# Reshaping a nanobody against an Acidobacteriota transcriptional regulator

The surface our nanobody covers consists of two helical stretches and the loop between them, where hydrophobic side chains lie among polar and charged ones. It belongs to a transcriptional regulator from Acidobacteriota.

Here is the target: MTQRWIEIVIGRLVTDENLRRKFSSNARQTLMELVESGTHLTQAEIAALLAIDTTLWDEAAQHIDLTGIRANQK

And here is the starting binder: QVQLVESVGGLVQPGDSLRLSCAASGPGFDRYNFAWFRQVPGKEREFVSHIGSEDIAFYADSVEGRFTISRDSAKRTVYLQMNTLAPEDTAAYYCAAHNDDRVRFSRPGSYDSWGQGTLVTVSS

Folding the sequences together gives this model.
């Protein structure tokens, strides 16, 4: 099963702090760099990613890192 | 296939503004994405700006904050508003179009249609 590029980008936004920080500071530039380096997003996918409030990525990453780690410690 | 014709460019002074337009003819204007490129003789075409779905725009670093791409579907026209022009903006400007999902903005090979170009000169 081939993983779609949009799934990879979403996963990186919640797990890769450096990418998430770049995206929060300049989402358009970050997506442009990804696309130009070979990330094959459609125009609709780009528009959708830009429409999402960037604070949601920070919140999701925080919950995944802390909640998942703490849940596994029990 | 869309056909593209740029407006007449111009000779302006540093700090001036200029708006280019690109008239698109042929079926399916709303299916296309558009870009502007520019070229100085002896150099490769340089990406300037791209407009796509939801009118989401992208810009080269050298023009961001100064240039604005837009389009008007009713007039079937794409625009490039160029503010705070400097001598380094002197070039032939080309509008371009593509109608697939590919999104390599800076690659001229990604574009299926091109205008013939229009010269913008910013005096020194």
């Amino acid at each position: 099963m081939t993983q779609r590029w949009i799934e990879i980008v979403i996963g990186r936004l919640v797990t890769d702090e450096n990418l998430r920080r770049k995206f929060s500071s300049n989402a358009r530039q970050t997506l442009m760099e990804l696309v130009e380096s070979g990330t094959h997003l459609t125009q609709a996918e780009i528009a959708a990613l830009l429409a999402i409030d960037t604070t949601l990525w920070d919140e999701a990453a925080q919950h995944i890192d802390l909640t998942g780690i703490r849940a596994n410690q029990k | 296939q869309v056909q593209l014709v740029e407006s007449v460019g111009g000779l302006v002074q540093p700090g001036d503004s200029l708006r280019l337009s690109c008239a698109a003819s042929g079926p399916g204007f709303d299916r296309y994405n558009f870009a502007w490129f520019r070229q100085v003789p002896g150099k490769e075409r340089e990406f300037v700006s791209h407009i796509g779905s939801e009118d989401i725009a992208f810009y080269a670093d050298s023009v961001e904050g100064r240039f604005t791409i837009s389009r008007d579907s009713a007039k079937r026209t794409v625009y490039l508003q160029m503010n705070t022009l400097a001598p380094e903006d002197t070039a032939a400007y080309y509008c371009a179009a593509h109608n697939d999902d590919r999104v390599r903005f800076s690659r001229p090979g990604s574009y299926d249609s091109w205008g013939q170009g229009t010269l913008v000169t910013v005096s020194s």

Every structure and binding effect we discuss is computed, not observed. Numbering runs sequentially along each chain, with no antibody scheme. We compare each variant with the best design so far, the reference.

## Ile56 to Trp

We begin in the binder's CDR2 loop, where Ile56 rests against target Ala47 and Leu50. Tryptophan here likely makes a looser binder than the reference. The variant has no reliable placement on the target, perhaps because the indole is too bulky.

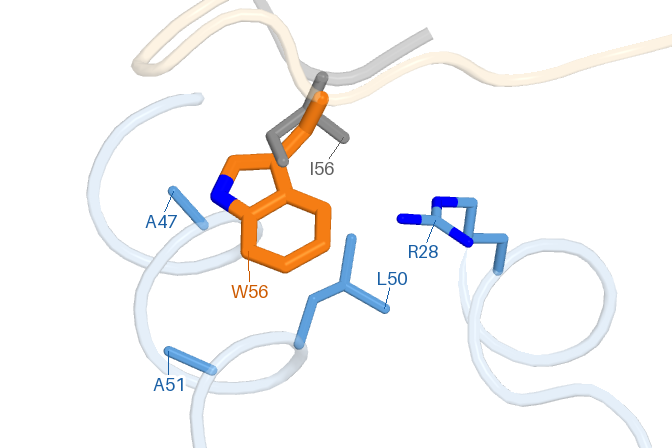
Ile56 to Trp, with the old side chain gray, the new one orange, and target Arg28, Ala47, Leu50 and Ala51 blue. Here and below, any dashes link polar atoms that lie close in one sampled model; the discussion ignores those that don't recur across predictions.

## Asp101 to Gln and Ser106 to Asn

In CDR3, Asp101 lies against target Thr42, while Ser106 hydrogen-bonds to target Glu36 through both backbone and side chain. Computationally, this pair binds less well than the reference. Its position is uncertain, and either swap could be responsible.

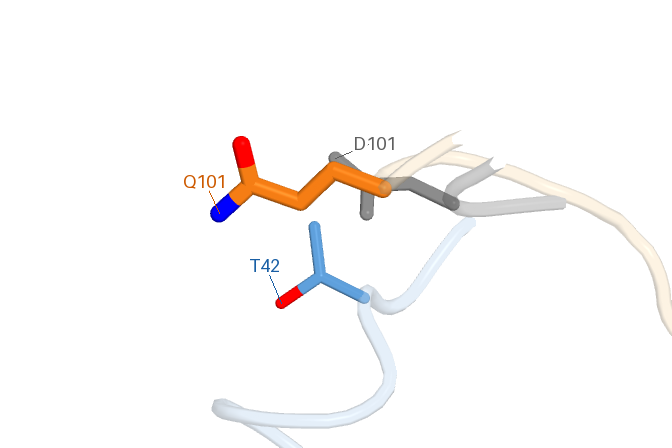
Asp101 to Gln, beside target Thr42.

## Phe58 to Val

Phe58, in CDR2, covers target Arg28, Met32 and Ile46. Introducing valine lowers the predicted affinity. We get no dependable geometry, but valine is plausibly too short to bridge the two helices.

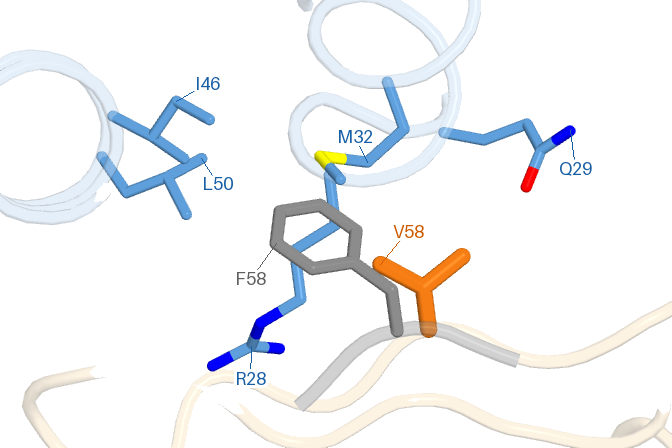
Phe58 to Val, near target Arg28, Met32 and Ile46.

## Ser53 to Gly and Val103 to Ser

Ser53 in CDR2 meets target Gln43, and Val103 in CDR3 sits among target Val35, Gln43 and Ile46. These swaps likely leave binding neither tighter nor looser, so we keep neither.

Gly53 only grazes target Gln43, and Ser103 target Val35. New hydrogen bonds may compensate, joining binder Asp101 to the target's Gln43 backbone and the binder's Arg102 backbone to target His40.

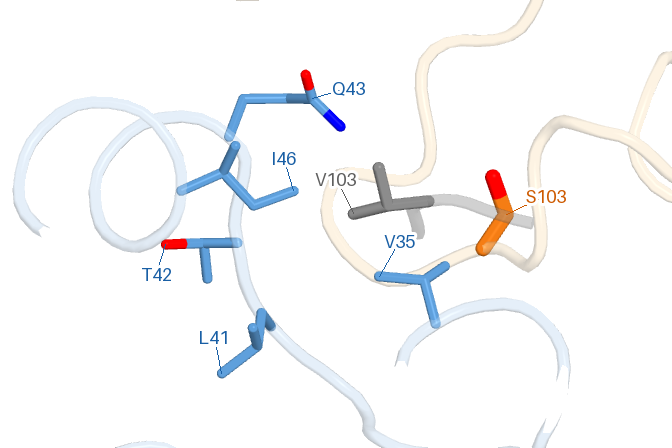
Val103 to Ser, near target Val35, Gln43 and Ile46.

## Phe58 to Tyr and Asp101 to Leu

Now the ring facing target Arg28, Met32 and Ile46 gains a hydroxyl, and the aspartate on target Thr42 becomes hydrophobic. In the computation, this variant compares unfavorably with the reference. No convincing complex emerges, so we cannot separate the added hydroxyl from the lost charge.

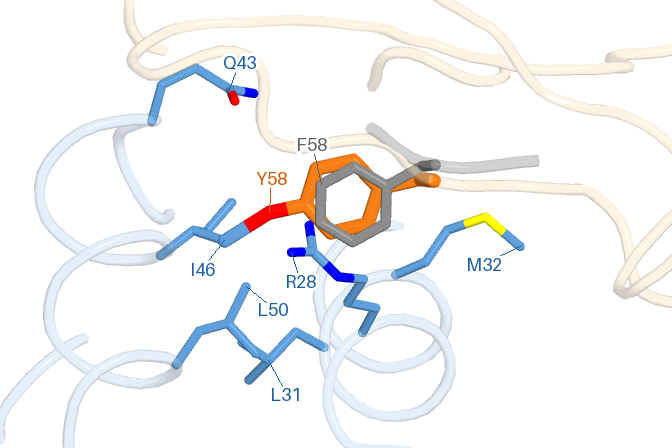
Phe58 to Tyr, near target Arg28, Met32 and Ile46.

## Ser53 to Thr and Phe105 to Pro

Ser53 contacts target Gln43. Phe105, in CDR3, leans on target Met32 and makes a backbone hydrogen bond to target Glu36. Introducing both swaps raises the predicted affinity, and this becomes our reference.

The new residues touch only lightly, Thr53 at target Gln43 and Pro105 at target Val35 and Glu36, while binder Glu54 and Asp101 gain packing against target Gln43. Proline may stiffen CDR3 in a useful shape, though neither swap can take sole credit.

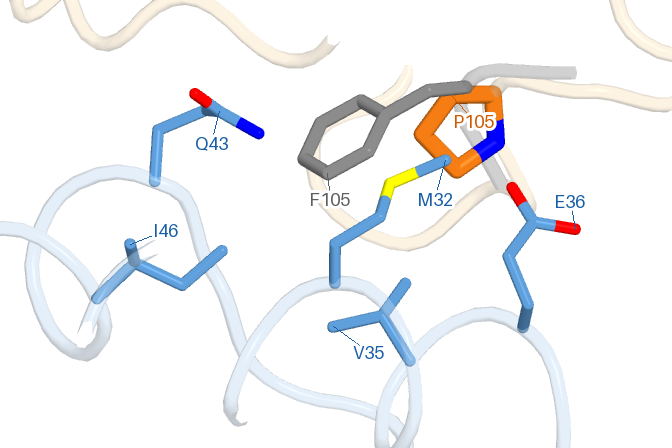
Phe105 to Pro, near target Met32, Val35 and Glu36.

## Ile56 to Leu and Arg104 to His

In this reference, Ile56 touches target Ile46, Ala47 and Leu50. Arg104, in CDR3, lies along target Glu36 and hydrogen-bonds to its backbone. The pair likely makes a much looser binder. It cannot be placed reliably; histidine may lack arginine's reach, or leucine's branching may fit poorly.

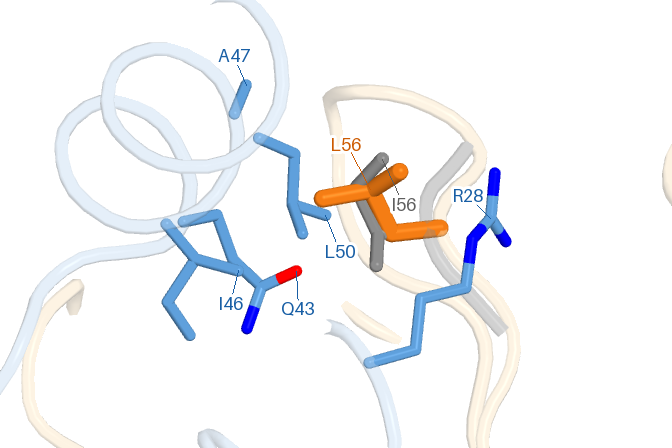
Ile56 to Leu, near target Ile46, Ala47 and Leu50.

## Glu54 to Leu

Glu54, in CDR2, rests on target Gln43 and Ala47. Computationally, the leucine variant binds comparably to the reference, which stays.

Leu54 meets target Gln43 and Ala44. The binder's Arg102 backbone gains a hydrogen bond to target His40, while binder Asp101 loses its packing against target Gln43. The charge at position 54 seems dispensable.

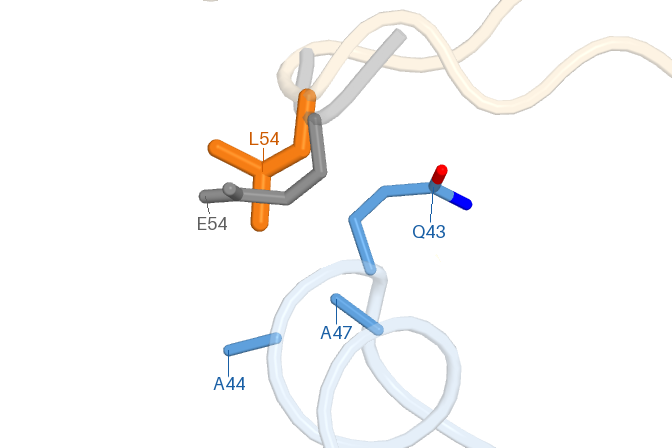
Glu54 to Leu, near target Gln43, Ala44 and Ala47.

## Ala57 to Glu and Ser106 to His

Ala57, in CDR2, brushes target Arg28, and Ser106 hydrogen-bonds to target Glu36. Introducing these swaps decreases the expected affinity. You might imagine a salt bridge to that arginine, but we have no trustworthy structure to show one. Losing the serine hydroxyl is one possible cost.

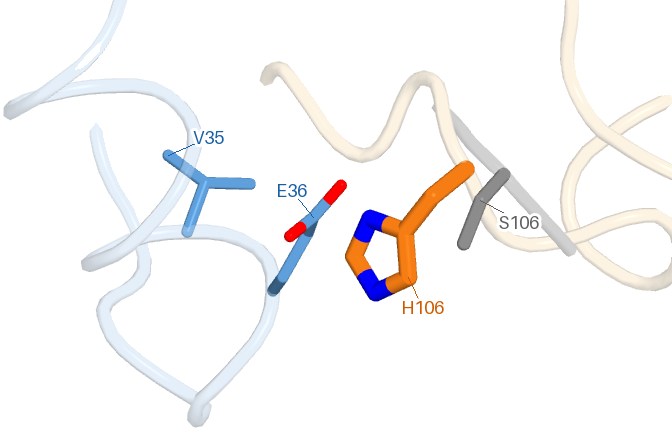
Ser106 to His, near target Val35 and Glu36.

## Pro105 to Lys and Ser106 to Asp

Pro105 skims target Val35 and Glu36, next to the serine that holds that glutamate. Making both positions charged likely loosens binding greatly. The bound arrangement is unresolved, but aspartate could repel the glutamate, and removing proline could relax the loop.

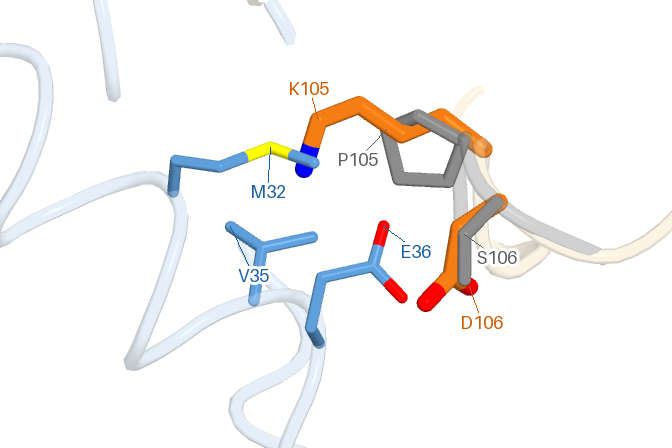
Pro105 to Lys and Ser106 to Asp, overlaid on the reference pose near target Met32, Val35 and Glu36.

## Phe58 to Asp and Arg104 to Val

Phe58 spans target Arg28, Met32 and Ile46, while Arg104 bonds to the target's Glu36 backbone. Computed binding for this pair falls far below the reference. Lacking a credible complex, we reason from chemistry: aspartate suits a hydrophobic patch poorly, and valine's side chain cannot hydrogen-bond.

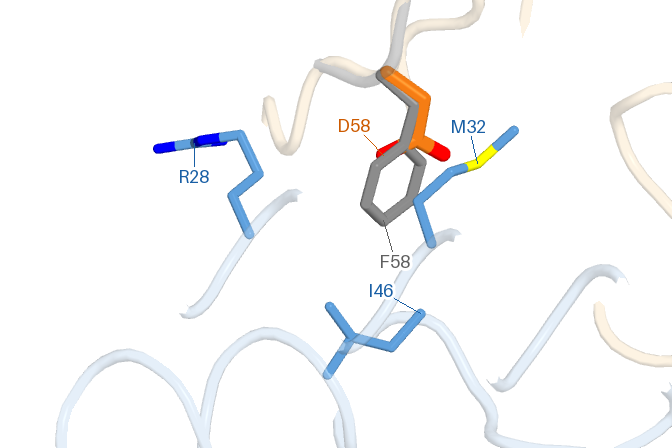
Phe58 to Asp, overlaid on the reference pose near target Arg28, Met32 and Ile46.

## Pro105 to Asn

Here we change only the proline, with its light touch on target Val35 and Glu36. Introducing asparagine reduces the predicted affinity. The new contacts are unclear, but since proline touches so little, its value may lie in shaping the backbone.

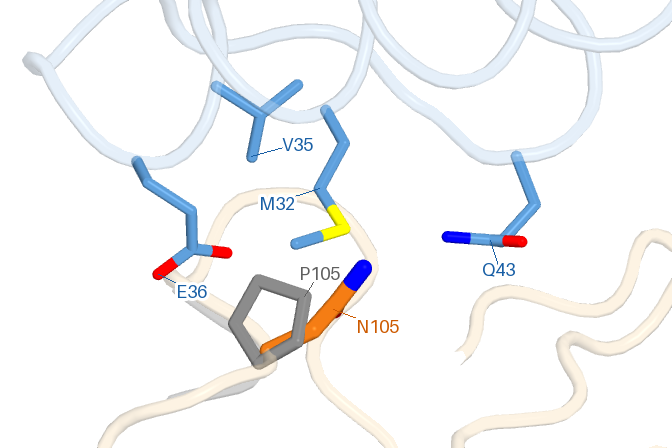
Pro105 to Asn, near target Met32, Val35 and Glu36.

## Ile56 to Tyr and Asp101 to Arg

Ile56 sits on target Ile46, Ala47 and Leu50. Asp101 contacts target Thr42 and Gln43, hydrogen-bonding to the latter's backbone. Together the swaps likely make a far looser binder. No settled placement appears; crowding by the ring and loss of aspartate's hydrogen bond are both candidate causes.

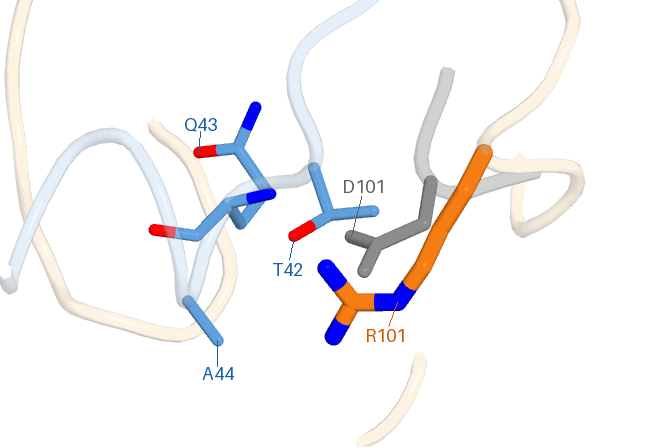
Asp101 to Arg, overlaid on the reference pose near target Thr42, Gln43 and Ala44.

## Asp101 to Gln and Ser106 to Tyr

These positions hydrogen-bond to the target's Gln43 backbone and its Glu36, respectively. Computationally, the variant binds less favorably than the reference. Its contacts are uncertain, though longer side chains might overshoot partners that the short ones reach neatly.

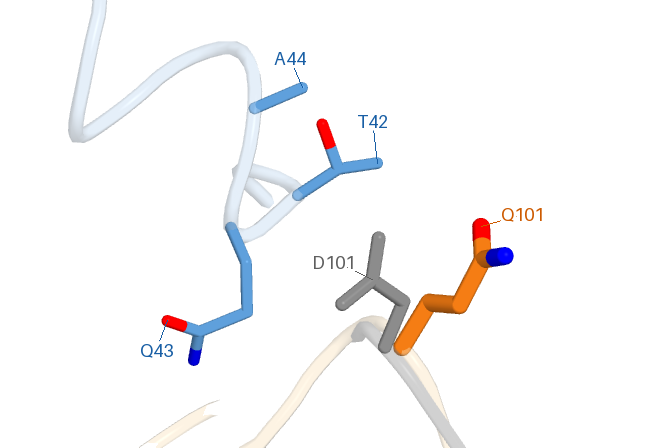
Asp101 to Gln, near target Thr42, Gln43 and Ala44.

## Ile56 to Val and Val103 to Thr

Ile56 covers target Ile46, Ala47 and Leu50, while Val103 now just reaches target Val35. Introducing the pair increases the modelled affinity, and we carry both into a new reference.

Each residue keeps its predecessor's partners, so the contacts do not explain the gain. Both swaps preserve beta branching, one trimming a carbon and the other exchanging a methyl for a hydroxyl.

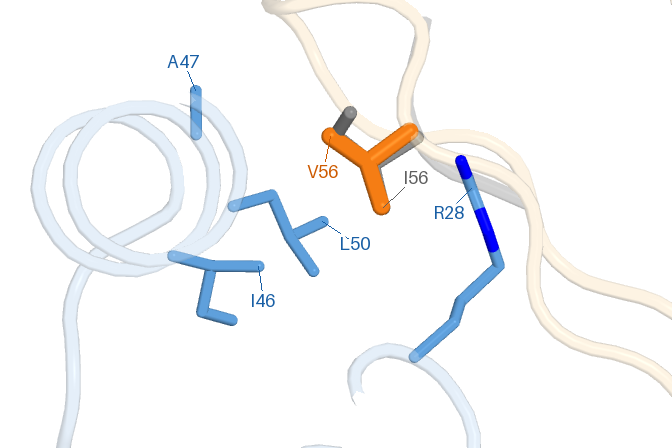
Ile56 to Val, near target Ile46, Ala47 and Leu50.

## Gly52 to Ala

Gly52, in CDR2, makes only glancing contact with target Gln43. Alanine here likely makes the binder much looser than the reference. We cannot place this variant with confidence. There may be no room for a methyl group, or the loop may need backbone angles that favor glycine.

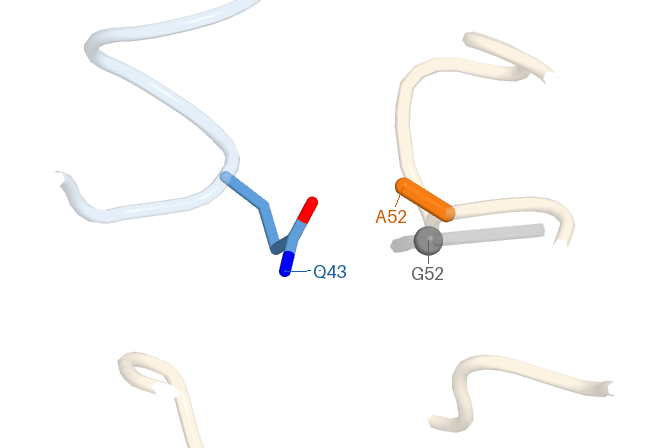
Gly52 to Ala, beside target Gln43.

## Asn33 to Ser

Over in CDR1, Asn33 also grazes target Gln43. The serine variant is computed to bind about as well as the reference, so asparagine stays. Serine keeps the same faint contact, suggesting that either small, neutral polar residue will do.

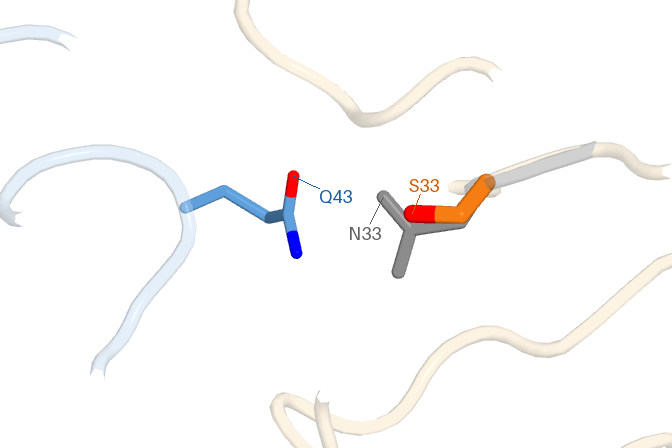
Asn33 to Ser, beside target Gln43.

## Asn33 to Asp and Ser106 to Trp

Now the asparagine near target Gln43 becomes an acid, and the serine bonded to target Glu36 becomes a large aromatic. Introducing both sharply decreases the predicted affinity. No reliable complex results. Tryptophan may disrupt the grip on the glutamate, but the new charge could also contribute.

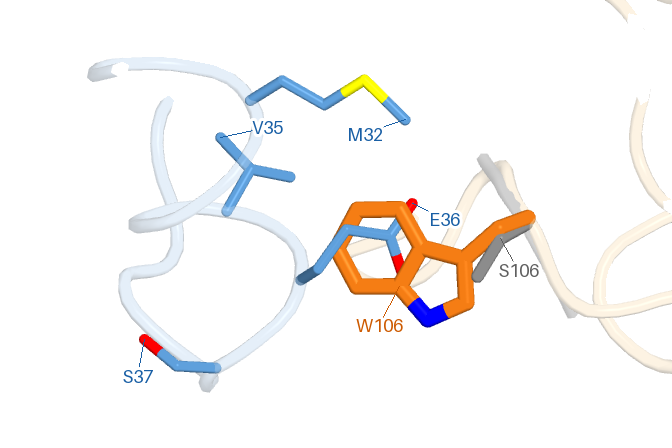
Ser106 to Trp, overlaid on the reference pose near target Met32, Val35, Glu36 and Ser37.

## Arg102 to Leu

Arg102, in CDR3, lies against target His40 and Thr42 and hydrogen-bonds to the histidine's backbone. Leucine likely makes a far tighter binder, and this becomes the reference.

Leu102 nestles against target Val35 and Ile46 and forms a backbone-to-backbone hydrogen bond with target Leu41. Binder Asp101 now contacts that target leucine too, and binder Thr103 meets target His40 and bonds to the target's Thr39 backbone. In exchange, binder Phe58 loses target Ile46, and binder Arg104 loses its bond to the target's Glu36 backbone. Burying leucine between the helices probably seats CDR3 more snugly along the target's loop.

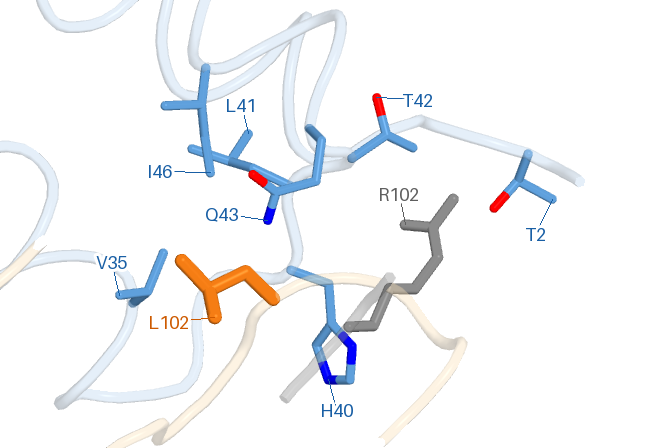
Arg102 to Leu, near target Val35, His40, Leu41, Thr42 and Ile46.

## What this target wants

The best design overall carries Ser53 to Thr, Ile56 to Val, Arg102 to Leu, Val103 to Thr and Phe105 to Pro. It is predicted to bind far better than the start, with a confidently modelled interface.

Here is its sequence: QVQLVESVGGLVQPGDSLRLSCAASGPGFDRYNFAWFRQVPGKEREFVSHIGTEDVAFYADSVEGRFTISRDSAKRTVYLQMNTLAPEDTAAYYCAAHNDDLTRPSRPGSYDSWGQGTLVTVSS

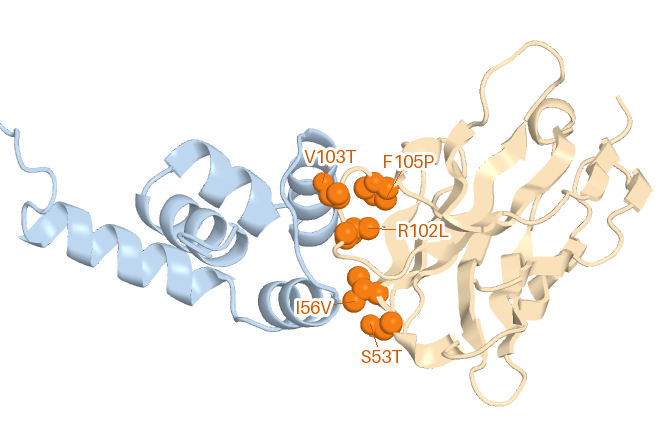
The whole final complex, with the target pale blue, the binder pale orange and the changed side chains as orange spheres.

The predictions favor hydrophobic side chains on the helices: binder Leu102 against target Val35 and Ile46, the Phe58 ring over target Arg28 and Met32, and a compact, beta-branched residue at binder position 56 on target Ile46, Ala47 and Leu50.

They also favor a CDR3 that hydrogen-bonds along the target's loop and the adjoining helix end. Binder Leu102, Thr103 and Arg104 engage the target's backbone, Pro105 fits against target Met32, Val35 and Glu36, and Ser106 holds that glutamate. Keeping binder Asp101, Arg104 and Ser106 looks prudent, although we only see them changed alongside other swaps.

Binder positions 33 and 54 appear to allow some freedom. Elsewhere in the binder, the predictions advise against bulky rings at 56, a small side chain at 58, giving up proline at 105, and adding even a methyl group to Gly52.